Shaping a minibinder against a flavin reductase

This site posed a problem of mixed chemistry. Several arginines, which carry positive charge and can donate hydrogen bonds, shared the surface with aromatic rings, small nonpolar residues and exposed loop backbone. A binder had to cover the nonpolar parts without stranding the polar groups it buried.

The target was a flavin reductase from Alphaproteobacteria: MSVEKDQFRAAMARMGAAVSIITSDGPAGRHGMTVSAVCSVTDQPATLLACINRSSRGYGTLKSNGIVCVNILAPQHEGLCRLFATPGAPTVERFADETEWDTLKTGAPVLRDAAVALDCTVDAINDVGTHGVLFARVQAIRMNERADGLIYFARAFHHLSPPAALRAPAAD

The starting design was a helical minibinder of 67 residues: GLAPEEQAWLRHIREMARAAGYGEERVEEIAARGLEYFNSPEGQDLPIRSAEPSDEQVDEVFQKLAR

Modelled complex:
């Protein structure tokens, strides 16, 4: 017997996690979706994983394009986080403000003011039940050292500031 | 005014209600419940943790809203 779905979800809601938008563009077109299951795998070579719903429109798109950017979100992105998670929100509405997006190395859309952008090529996707575990090799990084953290915990957004001693100086 | 994500959600819920054959008064009742759900802790959690919920998961939510 396995644990009940609702019990598992309730338990995982108490695991505080950064939230990200994973984005792609290429032969299959542009797509992006909110994810909370992102993990560092190794730094030799720099590799992360993300878990993607196999039933989503985005699964096939990301797999076909072979590139992704993991855009780790900051507090101002709560609305964007929800929009990219909203069933029925089409790509044109998700990316409506073209000034929010540029590129780094792969061509995947990069959120300009993300707390961190990890621009990647896809190495492999391993399917597990309803989700694929996407393994991605990091090709370029952009960091916004002034950004506060956005955490999802106990079914709510939380804002975290770095300690004052670690806060990045104002940019010029 | 409604945030862009709220507008997108309500459009989707109204489309599902009309496809299910509900009249417009009932469609708007379901949409009102849908907005309340969307802004609740549970309604926020499902799409964030699911990495873009499946059509089946969305339909389960819709059925509860339509009760």
């Amino acid at each position: 017997m396995s644990v009940e779905k609702d019990q598992f979800r309730a338990a995982m809601a108490r695991m505080g996690a950064a939230v990200s938008i994973i984005t792609s563009d290429g032969p299959a077109g542009r797509h992006g979706m909110t994810v909370s299951a992102v993990c560092s795998v190794t730094d030799q070579p720099a590799t992360l994983l993300a878990c993607i719903n196999r039933s989503s429109r985005g699964y096939g798109t990301l797999k076909s394009n072979g590139i992704v950017c993991v855009n780790i979100l900051a507090p101002q992105h709560e609305g964007l986080c929800r929009l990219f998670a909203t069933p029925g929100a089409p790509t044109v509405e998700r990316f409506a403000d073209e000034t929010e997006w540029d590129t780094l190395k792969t061509g995947a859309p990069v959120l300009r003011d993300a707390a961190v952008a990890l621009d990647c090529t896809v190495d492999a996707i391993n399917d597990v039940g309803t989700h694929g575990v996407l393994f991605a090799r990091v090709q370029a990084i952009r960091m916004n050292e002034r950004a506060d953290g956005l955490i999802y915990f106990a079914r709510a957004f939380h804002h975290l500031s770095p300690p004052a001693a670690l806060r990045a100086p104002a940019a010029d | 005014g409604l945030a862009p994500e709220e507008q997108a959600w309500l459009r989707h819920i109204r489309e599902m209600a009309r496809a299910a054959g509900y009249g417009e008064e009932r469609v708007e009742e379901i949409a009102a419940r849908g907005l309340e759900y969307f802004n609740s802790p549970e309604g926020q959690d499902l799409p964030i943790r699911s990495a873009e919920p499946s059509d089946e998961q969305v339909d389960e939510v819709f059925q509860k809203l339509a009760r």

None of these binders was made or assayed, so every structure and outcome here is a prediction. Each step altered the best design so far and was compared with it; changes that fell behind were discarded.

Step 1 combined Glu5Phe, Glu42Ala, Ala51Met and Glu52Pro. Glu5, in the first helix, lay against target Gly79, Arg82 and Leu83, while Glu42 and Ala51 only grazed the target. Glu52, in the loop after the third helix, formed salt bridges with target Arg57 and Arg94. Predicted affinity fell sharply. No reliable binding arrangement emerged, so the lost charges and the altered loop were both suspects.

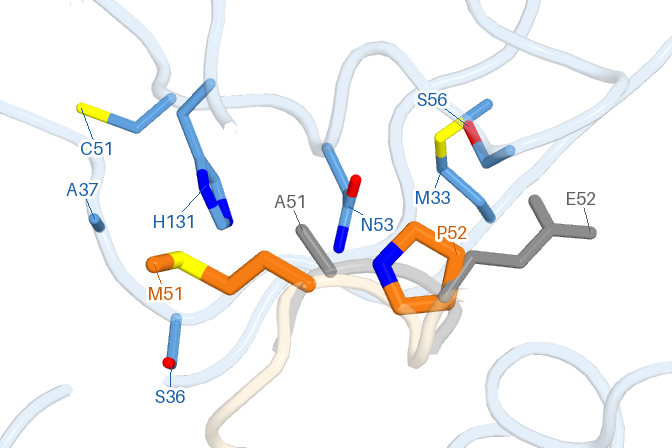
Glu52Pro and Ala51Met near target Met33, Asn53 and Ser56, with old side chains gray, new ones orange and target residues blue. Dashes in these pictures mark polar contacts in a single prediction; the text counts only contacts that most of the models share.

Step 2 tried Ile48Trp and Val58Met. Ile48, in the third helix, rested on target Cys81, Tyr152 and Phe157, and Val58, in the fourth, on target Pro87. The pair came out behind in the prediction. Trp48 also reached target Thr34 and Ala85, but binder Asp45 and Pro47 lost contacts, suggesting that the large ring displaced its neighbors.

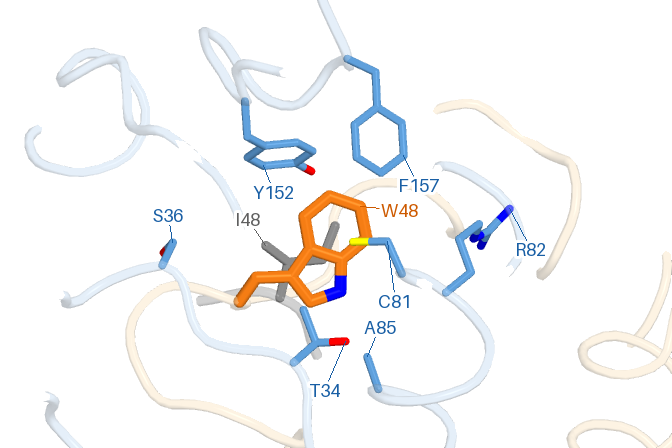
Ile48Trp among target Cys81, Ala85, Tyr152 and Phe157.

Step 3 made Glu5Leu and Gln57Asn. Glu5 lay beside target Arg82, and Gln57, in the fourth helix, brushed target Arg9 and Asn53. The modelled interface deteriorated badly. Again the binder's placement was uncertain; as in step 1, an acid near that arginine had turned nonpolar, a possible shared cause.

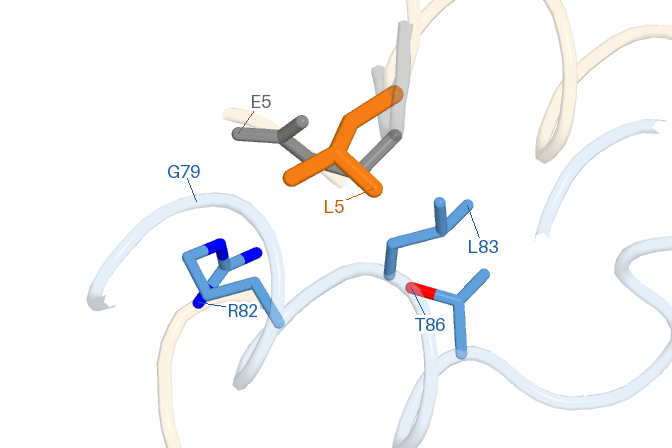
Glu5Leu beside target Gly79, Arg82 and Leu83.

Step 4 changed the loop with Ala51Gly and Pro53Val. Ala51 lightly touched many residues, including target Thr34, Val35 and His131, and Pro53 sat on target Pro87. Predicted affinity rose, and both changes were kept. Gly51 skimmed only target Thr34 and Val35, while Val53 stayed on the proline. Removing a methyl group and a rigid ring may have let the loop settle into a tight space.

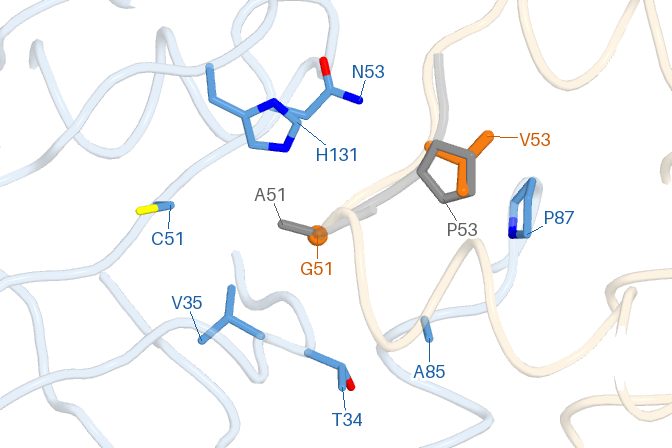
Ala51Gly and Pro53Val near target Thr34, Val35 and Pro87.

Step 5 introduced Ala8Ile and Gln57Leu. Ala8, in the first helix, touched target Ala89, and Gln57 now hydrogen-bonded to target Asn53. This design was predicted to bind more weakly. Ile8 spread onto target Thr86 and Glu93, but binder His12 left target Pro87 and Gly88, perhaps pushed away by the added bulk. Leu57 could not replace the hydrogen bond.

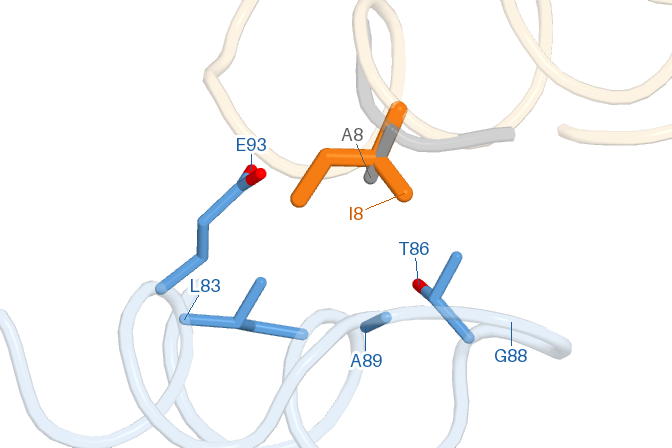
Ala8Ile near target Thr86, Ala89 and Glu93.

Step 6 paired Asp45Gln with Arg49Tyr in the third helix. Asp45 formed a salt bridge with target Arg155, and Arg49 hydrogen-bonded to the backbone of target Met12, Ala13, Met15 and Tyr152. Predicted affinity decreased. The binder shifted, neutral Gln45 lost the salt bridge, and Tyr49 moved to target Phe8, Ala37 and His131. Tyrosine probably could not imitate arginine's fan of hydrogen-bond donors.

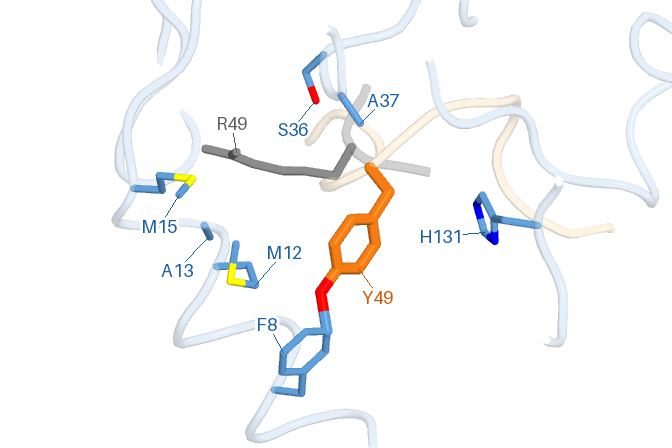
Arg49Tyr with target Phe8, Met12, Ala13, Ala37 and His131.

Step 7 brought Phe38Leu, Glu42Asp, Ile48Leu and Glu52Asp. Phe38, in the second helix, covered target Arg82 and Thr86, and Glu42 grazed target Arg155. Ile48 lay on target Tyr152 and Phe157, while Glu52 bonded to target His31 and Arg94. The modelled interface deteriorated. Asp42 gained a salt bridge with that nearby Arg155, but Leu38 lost steady contact, Leu48 left the phenylalanine, and Asp52 missed both of those partners. Even conservative changes seemed to sacrifice necessary reach or shape.

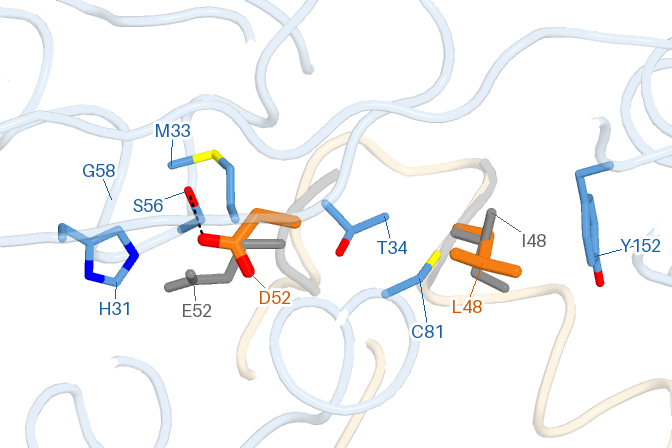
Glu52Asp and Ile48Leu with target His31, Thr34, Ser56 and Tyr152.

Step 8 made Gln44Glu and Leu46Ile in the third helix. Gln44 leaned on target Arg82, and Leu46 scarcely met target Arg9. In the prediction, the result came out behind. Glu44 gained a salt bridge with target Arg82 and touched target Tyr152 and Phe157, while Ile46 made no steady contact. The contacts offered little explanation, though isoleucine's branching generally suits helices less well.

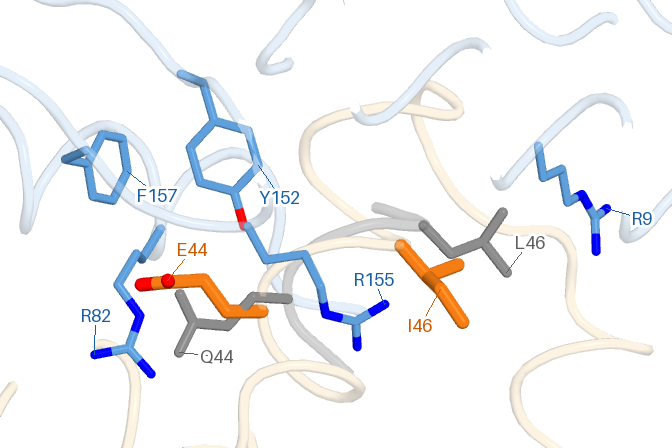
Gln44Glu and Leu46Ile near target Arg9, Arg82, Tyr152 and Phe157.

Step 9 combined Phe38Tyr and Arg49Pro. Phe38 rested on target Arg82 and Thr86, and Arg49 bonded to the backbone around target Met12. Predicted affinity fell. Tyr38 added a hydrogen bond to the threonine, but Pro49 lay by target Ser36, Ala37 and His131. Losing the arginine's bonds plausibly outweighed the gain.

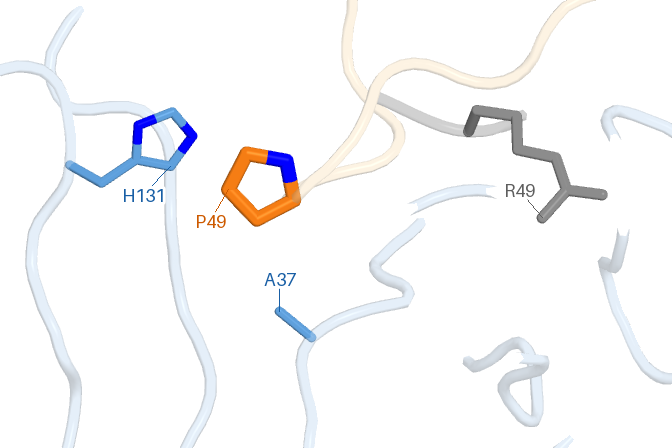
Arg49Pro near target Ala37 and His131, with the old binder overlaid on the new pose.

Step 10 tried Arg49Ala and Val53Glu. Besides its hydrogen bonds, Arg49 lay against target Ala13 and Tyr152; Val53 touched target Pro87. Binding was predicted to be weaker. Ala49 touched only target His131, and Glu53 remained on the proline. Either the missing arginine or a charge against a nonpolar ring could have been responsible.

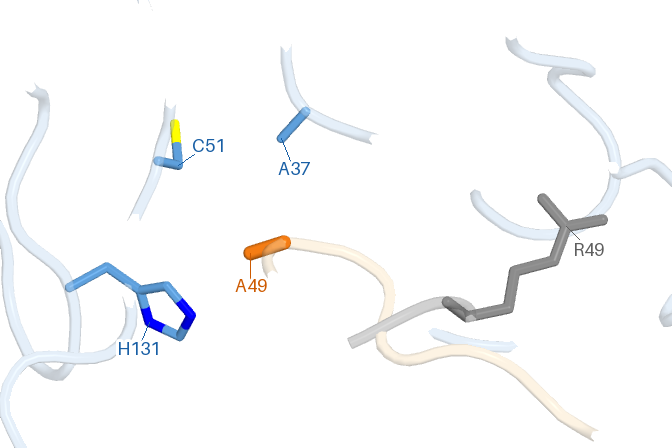
Arg49Ala near target Ala37, Cys51 and His131, with the old binder overlaid on the new pose.

Step 11 returned to the loop with Glu52Met and Ser54Thr. Glu52 linked target His31, Arg94 and the backbone of target Arg57, while Ser54 touched target Ser55. Predicted affinity dropped steeply. The model could not place the binder with confidence, perhaps because methionine offered similar length without a carboxylate.

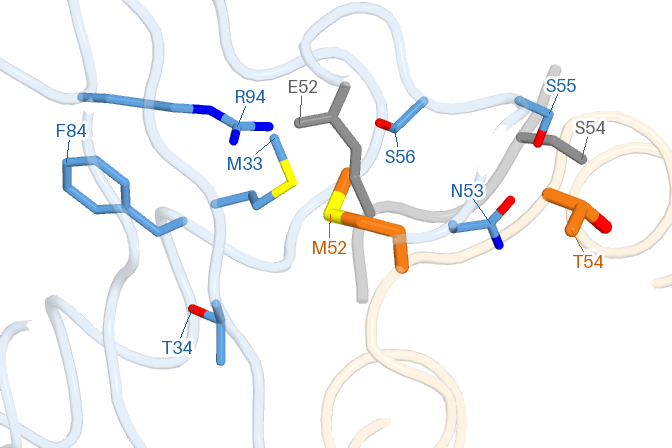
Glu52Met and Ser54Thr near target Met33, Ser55, Ser56 and Arg94.

Step 12 was a single change, Pro47Met, in the third helix, where the proline touched target Ala85. The modelled interface improved greatly, and the change was carried forward. Met47 reached both target Ala85 and Pro87, and binder Gly51 gained a backbone hydrogen bond with target Asn53, although binder Phe38 left target Arg82. The longer, flexible side chain probably filled nonpolar space, and removing proline may also have eased the helix.

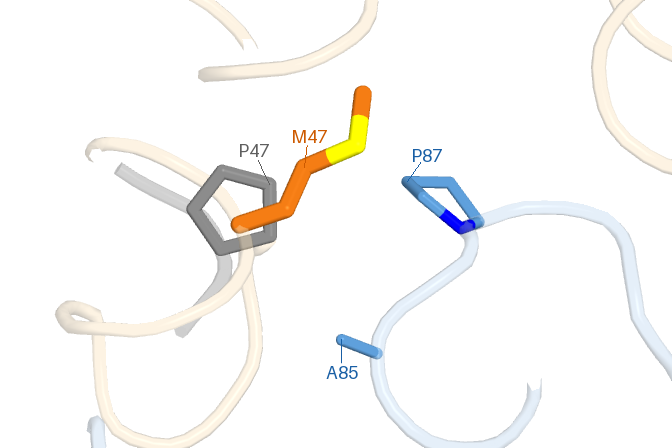
Pro47Met beside target Ala85 and Pro87.

Step 13 combined Leu10Ala, Phe38Tyr, Gln44Glu and Arg67Gln. Leu10 and Arg67 had no steady target contact, Phe38 touched target Thr86, and Gln44 hydrogen-bonded to target Arg82. Predicted affinity increased, making this the best design so far. Tyr38 hydrogen-bonded to the threonine, and Glu44 to target Tyr152 while touching target Phe157. Binder Asp45 gained a salt bridge with target Arg9, whose backbone now bonded to binder Arg49. These polar links may have helped, but Tyr38 and Glu44 had each appeared in a losing design, and no change could be credited alone.

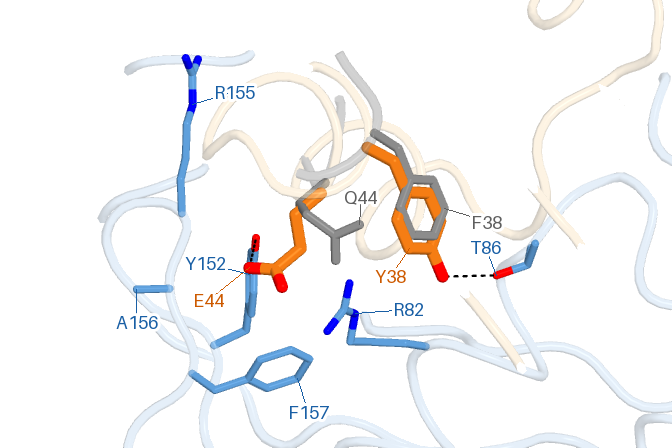
Gln44Glu and Phe38Tyr with target Arg82, Thr86, Tyr152 and Phe157.

Step 14 introduced Arg11Ser and Ser50Lys. Arg11, in the first helix, paired with target Glu93 and bonded to the backbone of target Gly88. In the loop, Ser50 made a backbone hydrogen bond with target His131. The design came out far behind in the prediction. Ser11 made no steady contact, and Lys50 lay on target Pro87 without the histidine bond. Both positions had given up polar links, and the added lysine may have suited this arginine-rich site poorly.

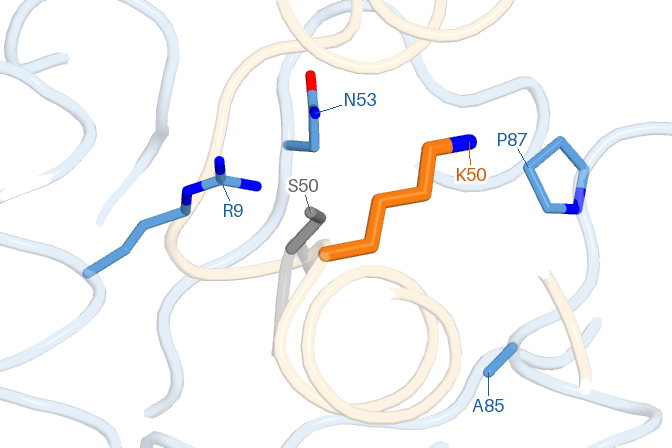
Ser50Lys near target Arg9, Asn53, Ala85 and Pro87.

Step 15 made Leu46Phe and Ile48Thr. Leu46 only brushed target Arg9, whereas Ile48 sat against target Tyr152 and Phe157. Much weaker binding was predicted. Phe46 found no steady partner, and Thr48 kept only the tyrosine. A smaller, more polar residue probably covered the aromatic patch less well.

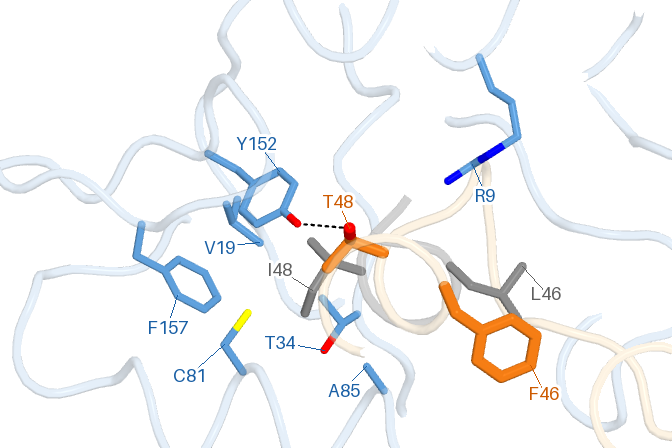
Ile48Thr and Leu46Phe with target Arg9, Tyr152 and Phe157.

Step 16 made Glu52Tyr alone. Glu52 hydrogen-bonded to target His31, Ser56 and the backbone of target Gly58, and paired with target Arg94. Predicted affinity fell heavily. Tyr52 abandoned these partners for target Arg9 and His131. Together with the proline, aspartate and methionine variants, this suggested a pocket needing both glutamate's charge and its length.

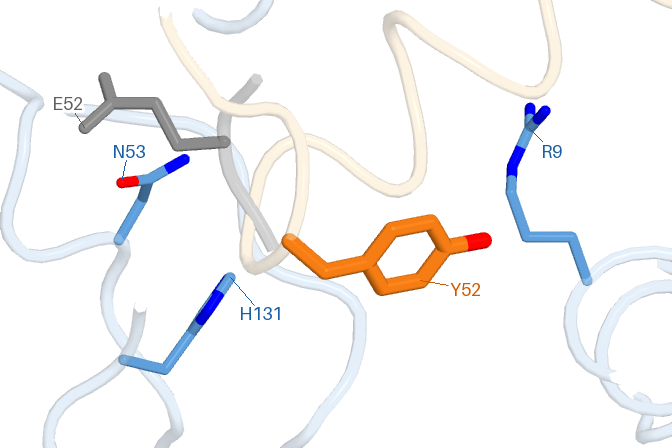
Glu52Tyr with target Arg9, Asn53 and His131, with the old binder overlaid on the new pose.

Step 17 made Tyr38Arg, replacing a ring that touched and hydrogen-bonded to target Thr86. The modelled interface deteriorated. Arg38 kept a bond to the threonine but brought positive charge close to target Arg82, which lost its hydrogen bond with binder Asn39. Repulsion was a likely cause.

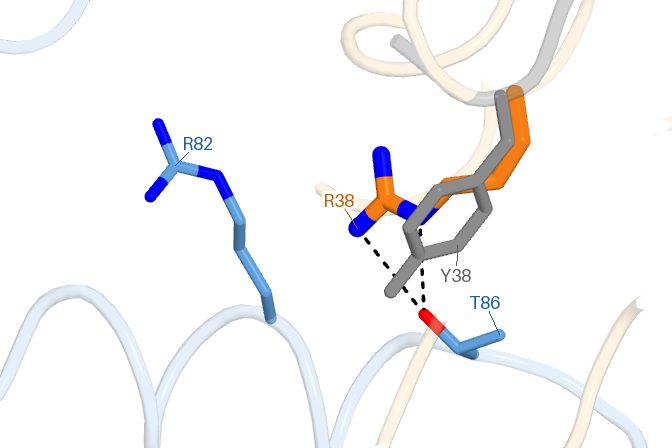
Tyr38Arg beside target Arg82 and Thr86.

Step 18 paired Arg11His with Arg49Leu. Arg11 held target Gly88 and Glu93. Arg49 bonded to the backbone of target Arg9, though its charge lay near that arginine and target Arg155. Predicted affinity decreased greatly. His11 lost steady contact, and Leu49 touched target Arg9, Ala13 and Tyr152 without a hydrogen bond. Any relief from repulsion apparently failed to repay the lost polar links.

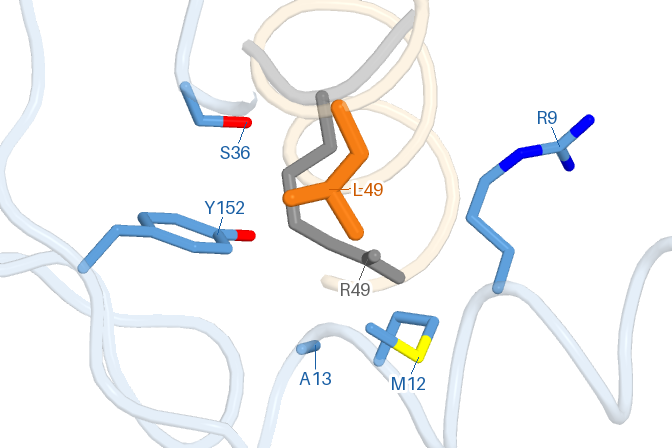
Arg49Leu near target Arg9, Ala13 and Tyr152.

Step 19 tried Asp45Phe and Arg49Tyr. Asp45 formed salt bridges with target Arg9 and Arg155, and Arg49 bonded to the former's backbone. This pair came out behind in the prediction. Phe45 lay against both arginines and target Ala13 and Tyr152, while Tyr49 touched target Arg9 and Met12. Aromatic packing seemed a poor substitute for the salt bridges and hydrogen bond.

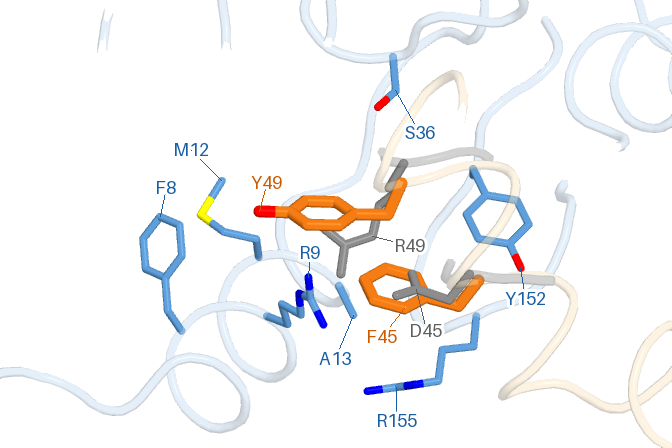
Arg49Tyr and Asp45Phe near target Arg9, Met12, Tyr152 and Arg155.

The best design overall came from step 13 and carried Leu10Ala, Phe38Tyr, Gln44Glu, Pro47Met, Ala51Gly, Pro53Val and Arg67Gln. It was predicted to bind far more tightly than the start, with a confidently modelled interface.

Its sequence was: GLAPEEQAWARHIREMARAAGYGEERVEEIAARGLEYYNSPEGEDLMIRSGEVSDEQVDEVFQKLAQ

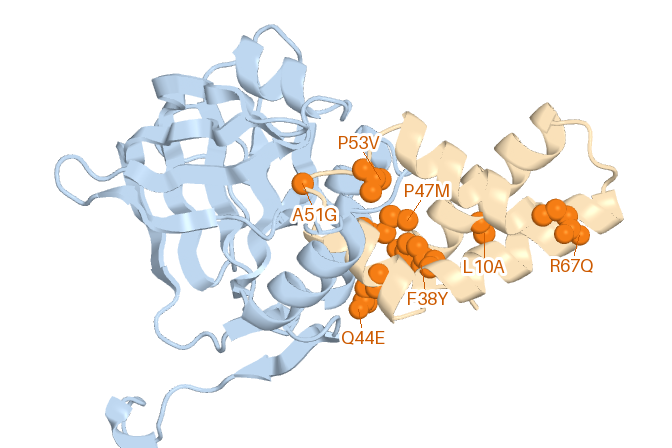
The final complex, with the target pale blue, the binder pale orange and side chains that differ from the start as orange spheres.

The predictions favored a binder that met this target's charges with side chains of matching reach. The clearest case was binder Glu52, which reached target His31, Ser56 and Arg94. Binder Asp45 paired with target Arg9 and Arg155, Glu5 with target Arg82, and Arg11 with target Glu93, while binder Arg49 bonded to target backbone. Every design replacing one of these fell behind, although only position 52 was changed alone.

For packing, the predictions most clearly favored binder Met47 against target Pro87, and more tentatively a medium-sized Ile48 on target Tyr152 and Phe157. Binder Gly51 and Val53 in the loop, and Tyr38 and Glu44 by target Thr86 and Tyr152, had support only in combination. The predictions argued against positive charge beside target Arg82, shortening or neutralizing the acid at binder position 52, and trading polar links for bulk, even when the larger side chain touched more of the target.